# Mutating a nanobody against a DUF433 domain-containing protein

The starting design is a 120-residue nanobody (VHH) that sits across strands and helices of a DUF433 domain-containing protein from a Poribacteria bacterium. Every structure and binding effect described here is computed, and none has been measured.

Target sequence: MDVQDYFEFIDETSIRIKGHRIYVDEVLEEHLQGKEPEEILRCFPRLPLEKIYATRLYYEANKTEVEAYLARVREEKRKSEKEWQRNLP

Starting nanobody: QVQLQESGGGLVQPGGSLRLSCAASGSISRILVTGWYRQTPGNQRELVATINNQGSINYADSLKGRFTISRENAENTVYLQMNSLKPEDTAIYYCKYWISLDSGSSGVYWGQGTQVTVSS

Co-folded model of the target and the binder:
Amino acid sequence: MDVQDYFEFIDETSIRIKGHRIYVDEVLEEHLQGKEPEEILRCFPRLPLEKIYATRLYYEANKTEVEAYLARVREEKRKSEKEWQRNLP
Amino acid sequence: QVQLQESGGGLVQPGGSLRLSCAASGSISRILVTGWYRQTPGNQRELVATINNQGSINYADSLKGRFTISRENAENTVYLQMNSLKPEDTAIYYCKYWISLDSGSSGVYWGQGTQVTVSS
């Protein structure tokens, strides 16, 4: 079983954890803030601990690919926040 | 470095069929998601269909049943079979690949676009 089998690759800004409405970037951003898996579980209580560890393993085994993904997601969020701020009364 | 070669576009009468193909070449470690998008003048590119490395397929709702995406893994080629074509399907069709390279980096690559024209 490949660790990538835990994930659904939707497009270049959307990798979803299978069976959940939680994306790889959401878990990894908590990890990159220094949170351990048990602390991440408290952030996503319906996400099995196994899938949190699988997400970390995917990242560690594919750092360049996953960091490029995270950069794309962060840029998309930055654009969306800028549009939202421009449109506020 | 990745190169994409699209083919199969052209002029067709309403009710007709076309099959688009897009072959990827280069230092490709794996293909994560590939698909087809289309664009009319003055509009953003819109999704037509995607297929991922696990065989999961997604279609734009309005095109379901008329268009079929498939791939040939041995040739790194994605296809779009377009049946029952209508004038509103007239657009430039682009293939898109999300690829991991042999170097470990990843990127998004677009084809040059192929014109599909449906008119009587």

Numbering runs sequentially along each chain and follows no antibody scheme.

In CDR1, L32 and V33 rest against the target's strand residue F9, with V33 also reaching I10, while R30 engages the helical residues Q4 and E65. In CDR2, N52 hydrogen-bonds to the backbone of target F9, and Q54 to that of Q4 and F7. CDR3 spans the rest: K96, W98 and V108 gather around the target's loop residue E12, and S100 and S106 meet E65.

Each mutant is built on and compared with the best design so far, which I call the reference. Mutations always refer to the nanobody.

## R30->Q

R30 in CDR1 hydrogen-bonds to target Q4 and forms a salt bridge with target E65. On a quick pass through the model, R30->Q seems to help binding.

Q30 keeps the bond to Q4 and gives up the salt bridge. Exposed salt bridges often contribute little, so a shorter, neutral amide may be all this spot needs. This mutant becomes the reference.

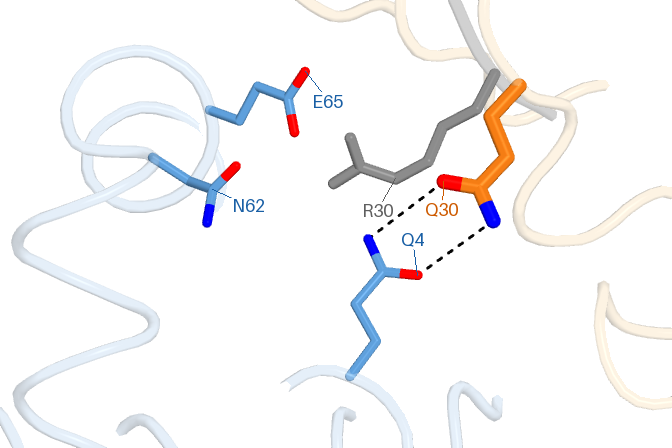
R30->Q beside target Q4, N62 and E65, with the old side chain in gray, the new one in orange and target residues in blue. The close-ups each come from a single predicted structure, whose polar contacts are dashed; the description keeps to bonds found in a majority of the models.

## W98->M/V108->I

Both positions are in CDR3. W98 lies against target F9, D11, E12 and I15, and V108 touches E12. Per the model, W98->M/V108->I probably impairs recognition of the target severely.

The mutant cannot be placed reliably, so there are no new contacts to read. Trading a rigid ring for flexible methionine could be costly, but the extra bulk at 108 may share the blame. The reference stays.

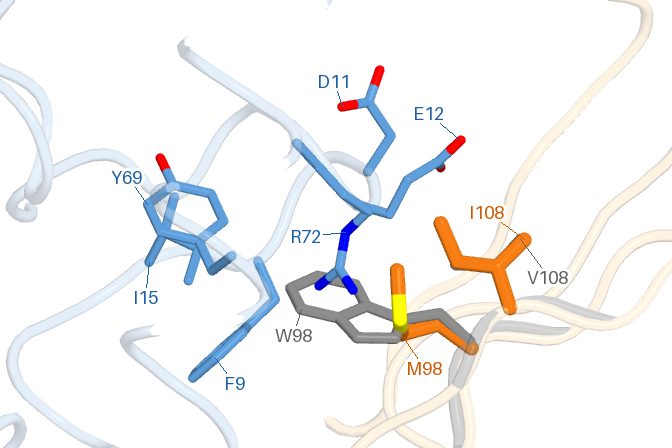
W98->M/V108->I laid onto the earlier pose, near target F9, D11, E12, I15, Y69 and R72.

## W98->F/D102->S

W98 again starts against target F9, D11, E12 and I15, while D102, further along CDR3, makes no lasting contact. The computed verdict on W98->F/D102->S is a gain.

F98 covers only D11 and E12, and S102 stays uninvolved, but the loop picks up hydrogen bonds elsewhere. G104 bonds backbone to backbone with target E65, and S106 bonds to the E65 backbone and to target R72. A smaller ring may let CDR3 settle closer, or removing a negative charge may suit this acidic surface. The effects can't be separated, and both mutations enter the reference.

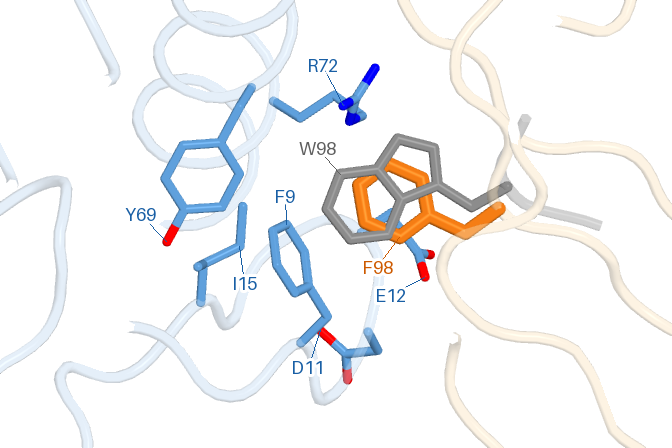
W98->F among target F9, D11, E12, I15, Y69 and R72.

## S105->L

S105 in CDR3 only grazes the target helix at T64, E65 and A68. The predicted outcome of S105->L for engagement of the target is a large loss.

L105 merely brushes T64 and E65. Nanobody S56 gains a hydrogen bond to target E8, but Q30 loses Q4, and both S100 and G104 lose their bonds to E65. Leucine probably finds no pocket and shifts the loop instead. S105 is kept.

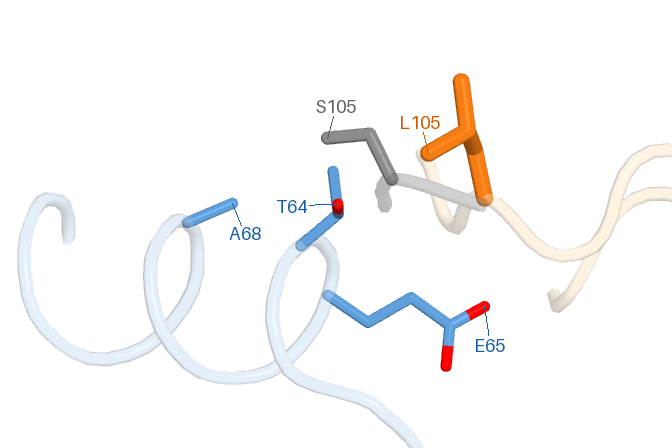
S105->L next to target T64, E65 and A68.

## G104->H

G104 in CDR3 makes the backbone-to-backbone hydrogen bond with target E65. For the G104->H mutant, the predicted strength of binding shrinks sharply.

H104 just skims T64 and E65, and S106 loses its hydrogen bonds to E65 and R72. Glycine allows close approaches and backbone angles that other residues resist, which may be what holds this stretch against the helix. The glycine stays.

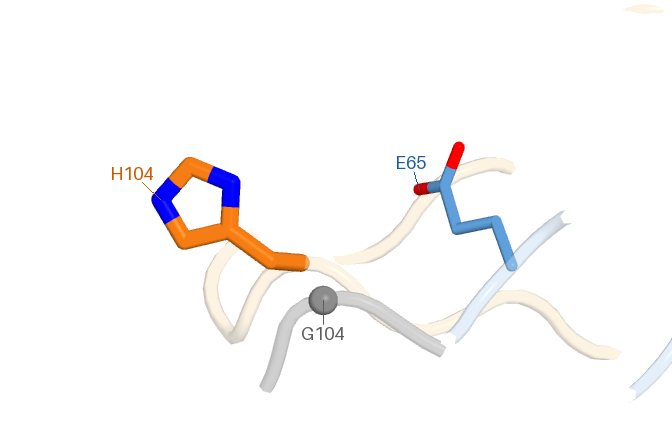
G104->H beside target E65.

## F98->R

F98 in CDR3 rests against target D11 and E12. Set against the reference, the F98->R mutant is predicted to bind far more weakly.

Arginine beside acidic residues looks attractive on paper, yet the model finds no dependable placement for the nanobody. The site probably needs the shape of a ring more than a complementary charge. F98 remains.

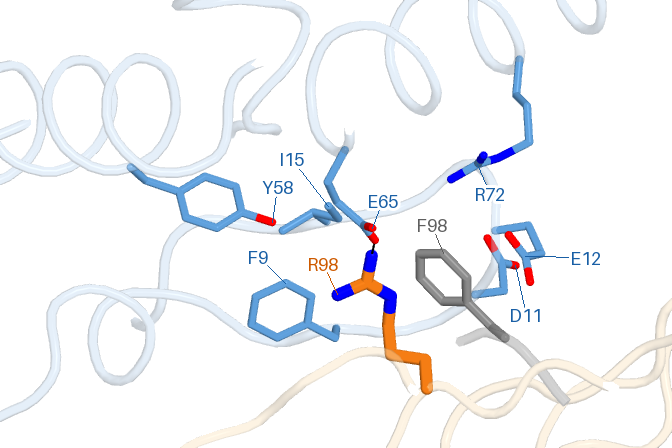
F98->R with target F9, D11, E12, I15, Y58, E65 and R72.

## S106->R

S106 in CDR3 hydrogen-bonds to the backbone of target E65 and to target R72. A quick look at the prediction suggests that S106->R hurts binding.

R106 reaches target F9, bonds to target Y58 and still holds E65 through its own backbone. Nanobody S56 picks up E8, and F98 meets R72. However, the bonds from 106 to R72 vanish, along with those from Q30 to Q4 and from S100 and G104 to E65. The long side chain seems to buy its contacts by disturbing others, and it is not carried forward.

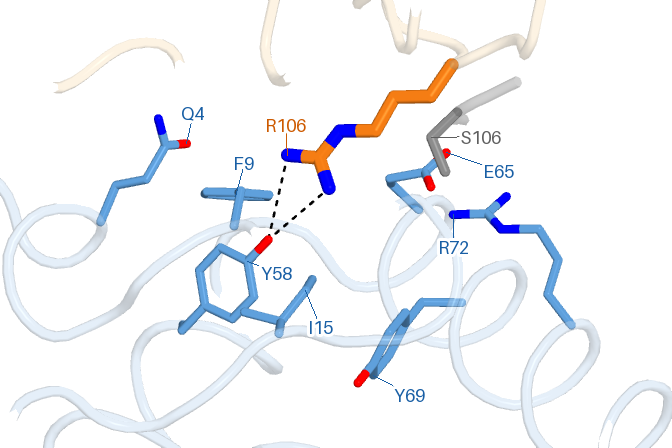
S106->R among target Q4, F9, I15, Y58, E65, Y69 and R72.

## S100->P

S100 in CDR3 hydrogen-bonds to target E65. According to the model, S100->P probably does serious damage to recognition.

No trustworthy pose emerges. Proline removes both the hydroxyl and the backbone NH, and it restricts the loop's shape, so lost bonding and distortion are both plausible causes. The reference keeps serine.

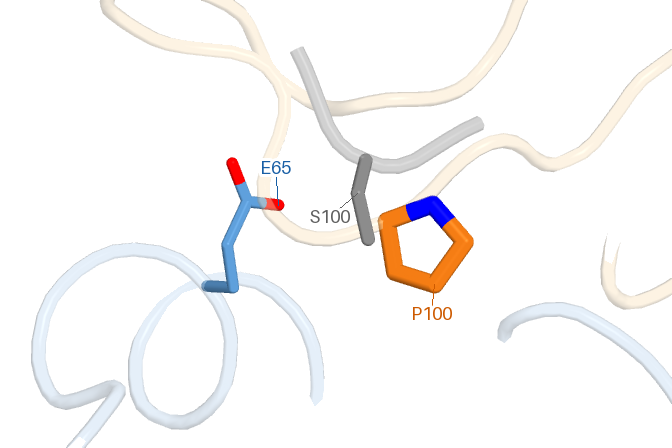
S100->P next to target E65.

## F98->Y/G104->S

Within CDR3, F98 contacts target D11 and E12, and G104 bonds to the backbone of target E65. For F98->Y/G104->S, the computed verdict is a heavy loss.

Locally, things look fine: Y98 keeps its contacts and adds a hydrogen bond to target R72, and S104 retains the backbone bond. Nanobody Q54 and S56 even gain bonds to target K18 and E8. But S100 loses its bond to E65, and S106 loses its bond to the E65 backbone and its own backbone bond to R72. Either mutation could be nudging CDR3 out of place, and neither is kept.

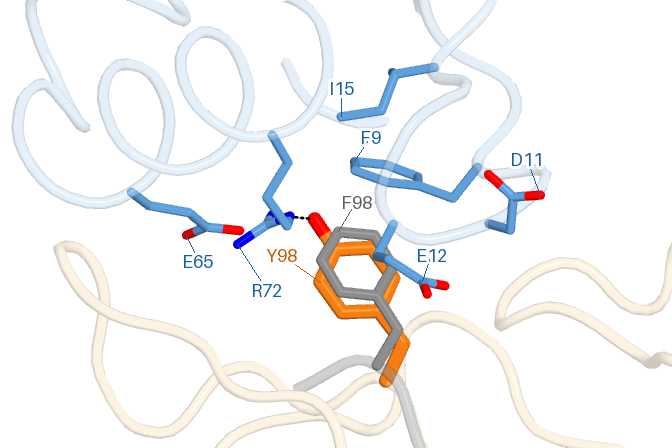
F98->Y with target F9, D11, E12, I15, E65 and R72.

## L32->Y

L32 in CDR1 sits against the ring of target F9. The modelled result of L32->Y is much poorer engagement of the target.

Y32 still touches F9 and now hydrogen-bonds to target E65, while S56 gains E8. Meanwhile S100, G104 and S106 each lose a bond to E65. Tyrosine appears to intrude where CDR3 grips the helix, so leucine stays.

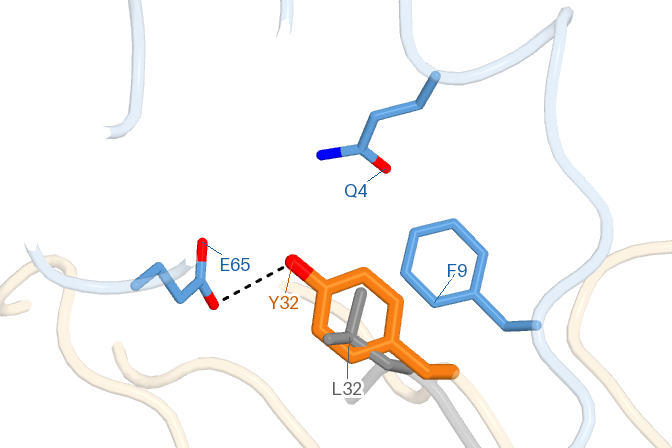
L32->Y near target Q4, F9 and E65.

## F98->I

This mutant again replaces the CDR3 ring that lies against target D11 and E12. With F98->I, the expected strength of binding drops steeply.

The model cannot settle on a pose. Hydrophobicity alone seems insufficient, perhaps because branched isoleucine lacks the flat face that phenylalanine and tryptophan offer. The reference is unchanged.

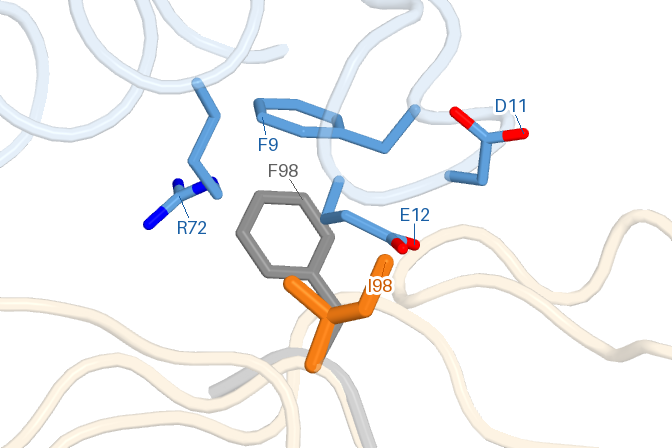
F98->I laid onto the earlier pose, near target F9, D11, E12 and R72.

## I99->V

I99 lies in CDR3 between F98 and S100, with no persistent target contact. Compared with the reference, the I99->V mutant has superior predicted binding.

V99 makes no persistent contact either, so the interface doesn't explain the result. A slightly smaller side chain might help the loop pack internally, but that is a guess. This mutant becomes the reference.

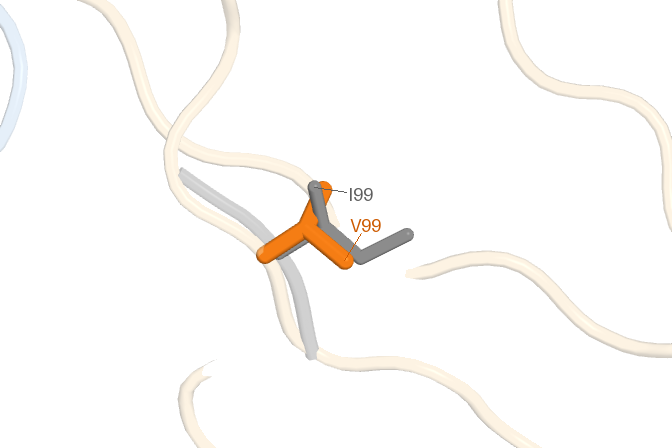
I99->V, with no target residue close enough to be drawn.

## L32->N/S106->N

L32 in CDR1 touches target F9, and S106 in CDR3 bonds to target E65 and R72. At first pass, the model suggests that L32->N/S106->N hurts binding badly.

N32 still meets F9, and N106 keeps most of serine's interactions. S56 gains E8 and F98 reaches F9, but the backbone bonds from 106 to R72 and from G104 to E65 disappear. A polar amide may be a poor partner for F9, or the larger residue at 106 may displace the loop. Both mutations are dropped.

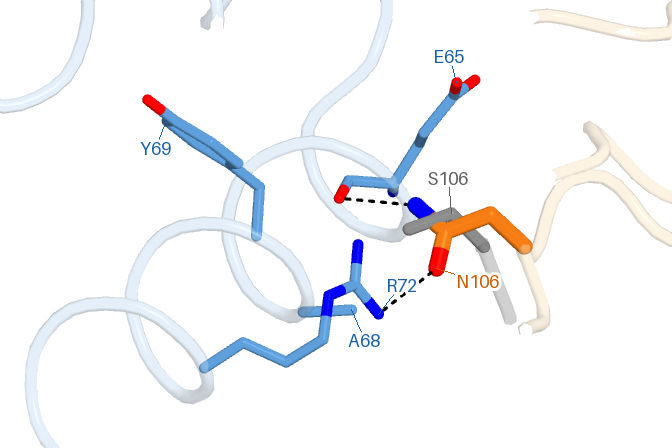
S106->N beside target E65, A68, Y69 and R72.

## K96->R

K96, at the base of CDR3, forms a salt bridge with target E12. The model indicates that K96->R probably weakens recognition drastically.

Although the charge is conserved, the mutant has no reliable docked arrangement. Arginine's longer reach and broad guanidinium group may not fit where lysine does. K96 stays.

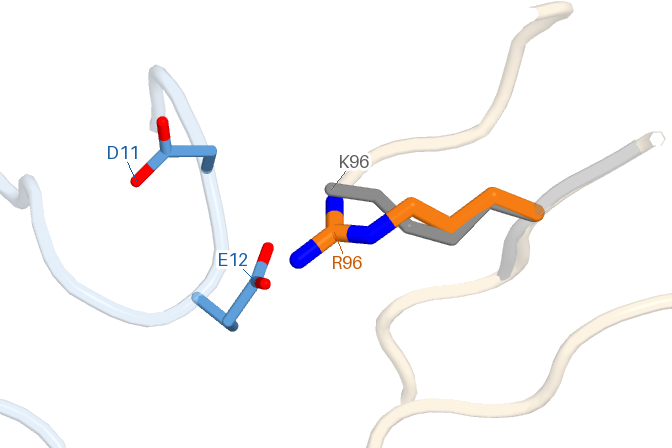
K96->R laid onto the earlier pose, near target D11 and E12.

## Q30->L

Q30 in CDR1 hydrogen-bonds to target Q4. The predicted verdict for Q30->L is a loss.

Leucine cannot make that bond and only brushes Q4. Together with the arginine comparison, this suggests that the position prefers a polar but neutral side chain. Glutamine is retained.

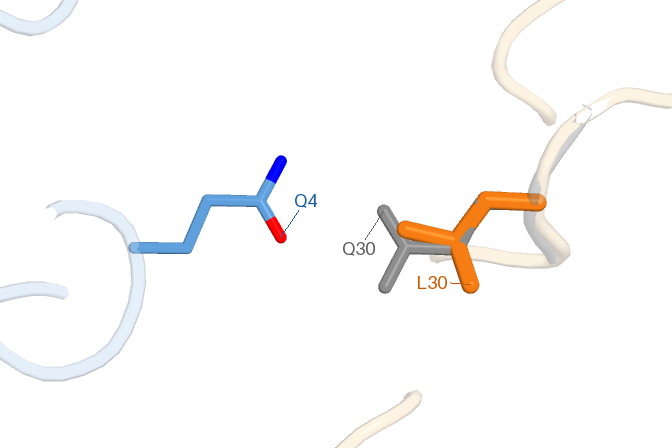
Q30->L next to target Q4.

## L32->F

L32 is again the CDR1 residue resting on target F9. The computed effect of L32->F on engagement is a decline.

F32 contacts both F9 and E65, and S100 loses its bond to E65. The penalty is milder than with tyrosine, which fits the idea that a ring crowds E65 and an added hydroxyl disrupts its partners further. Leucine remains in the reference.

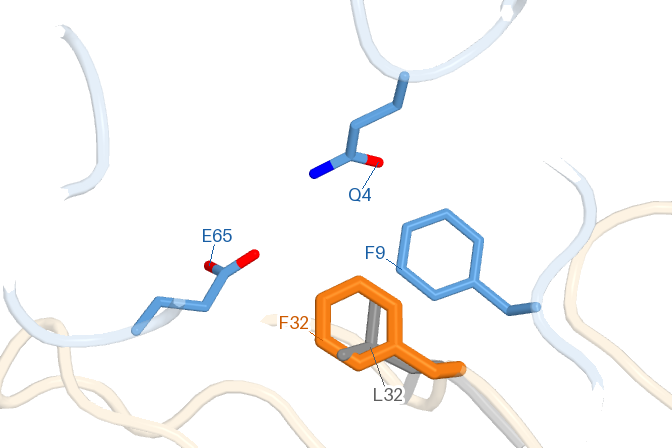
L32->F near target Q4, F9 and E65.

## N53->S/S106->H

N53 in CDR2 lightly touches target Q4 and F9, and S106 in CDR3 bonds to target E65 and R72. For N53->S/S106->H, the modelled strength of binding falls greatly.

S53 has no lasting contact, and H106 leans on E65 without serine's hydrogen bonds. S56 gains E8, but Q30 and Q54 lose their bonds to Q4, and S100 loses E65. This fits the other enlargements at 106, though N53->S may contribute. Neither mutation is kept.

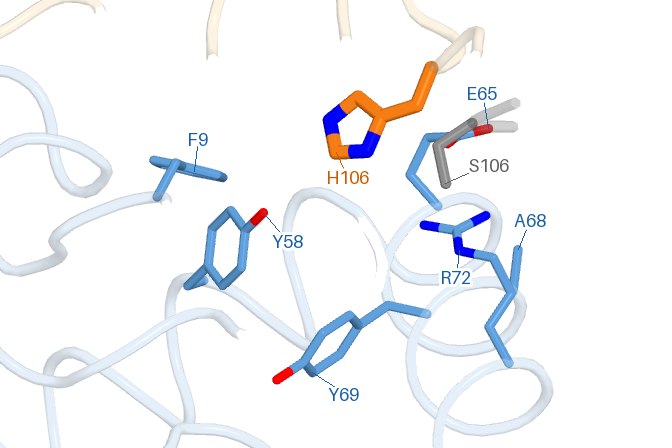
S106->H among target F9, Y58, E65, A68, Y69 and R72.

## The resulting design

The best design overall carries R30->Q/W98->F/I99->V/D102->S. Its predicted binding is far better than that of the start, and its interface is modelled with confidence.

Final nanobody: QVQLQESGGGLVQPGGSLRLSCAASGSISQILVTGWYRQTPGNQRELVATINNQGSINYADSLKGRFTISRENAENTVYLQMNSLKPEDTAIYYCKYFVSLSSGSSGVYWGQGTQVTVSS

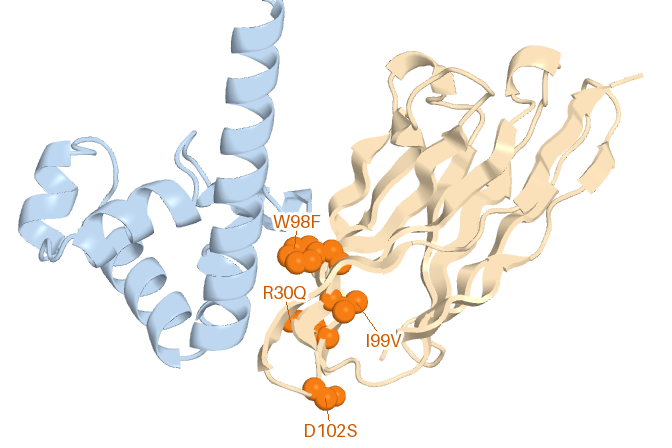
The whole final complex, with the target in pale blue, the nanobody in pale orange and side chains that differ from the start as orange spheres.

## What this target wants from a binder

Along the target's F7 to I10 strand and the nearby Q4, the predictions favor modest hydrophobic side chains backed by hydrogen bonds. Nanobody L32 and V33 cover F9, N52 and Q54 bond to the target backbone, and neutral Q30 meets Q4. N52, Q54 and V33 were never varied, so only their contacts support them.

At target D11 and E12, the predictions favor lysine at nanobody position 96 and a flat aromatic at 98, with V108 alongside. Phenylalanine does best at 98, though it arrived together with D102->S. Valine is preferred to isoleucine at 99, for unclear reasons.

Against target E65 and R72, they favor small CDR3 residues that allow close hydrogen bonding: S100, G104, S105 and S106.

The changes to avoid are extra bulk at 104 to 106, proline at 100, aromatics at 32, non-aromatics at 98 and arginine at 96. New contacts alone are a poor guide. The bond from nanobody S56 to target E8 appears repeatedly in mutants with weaker predicted binding, each time alongside lost CDR3 bonds to E65.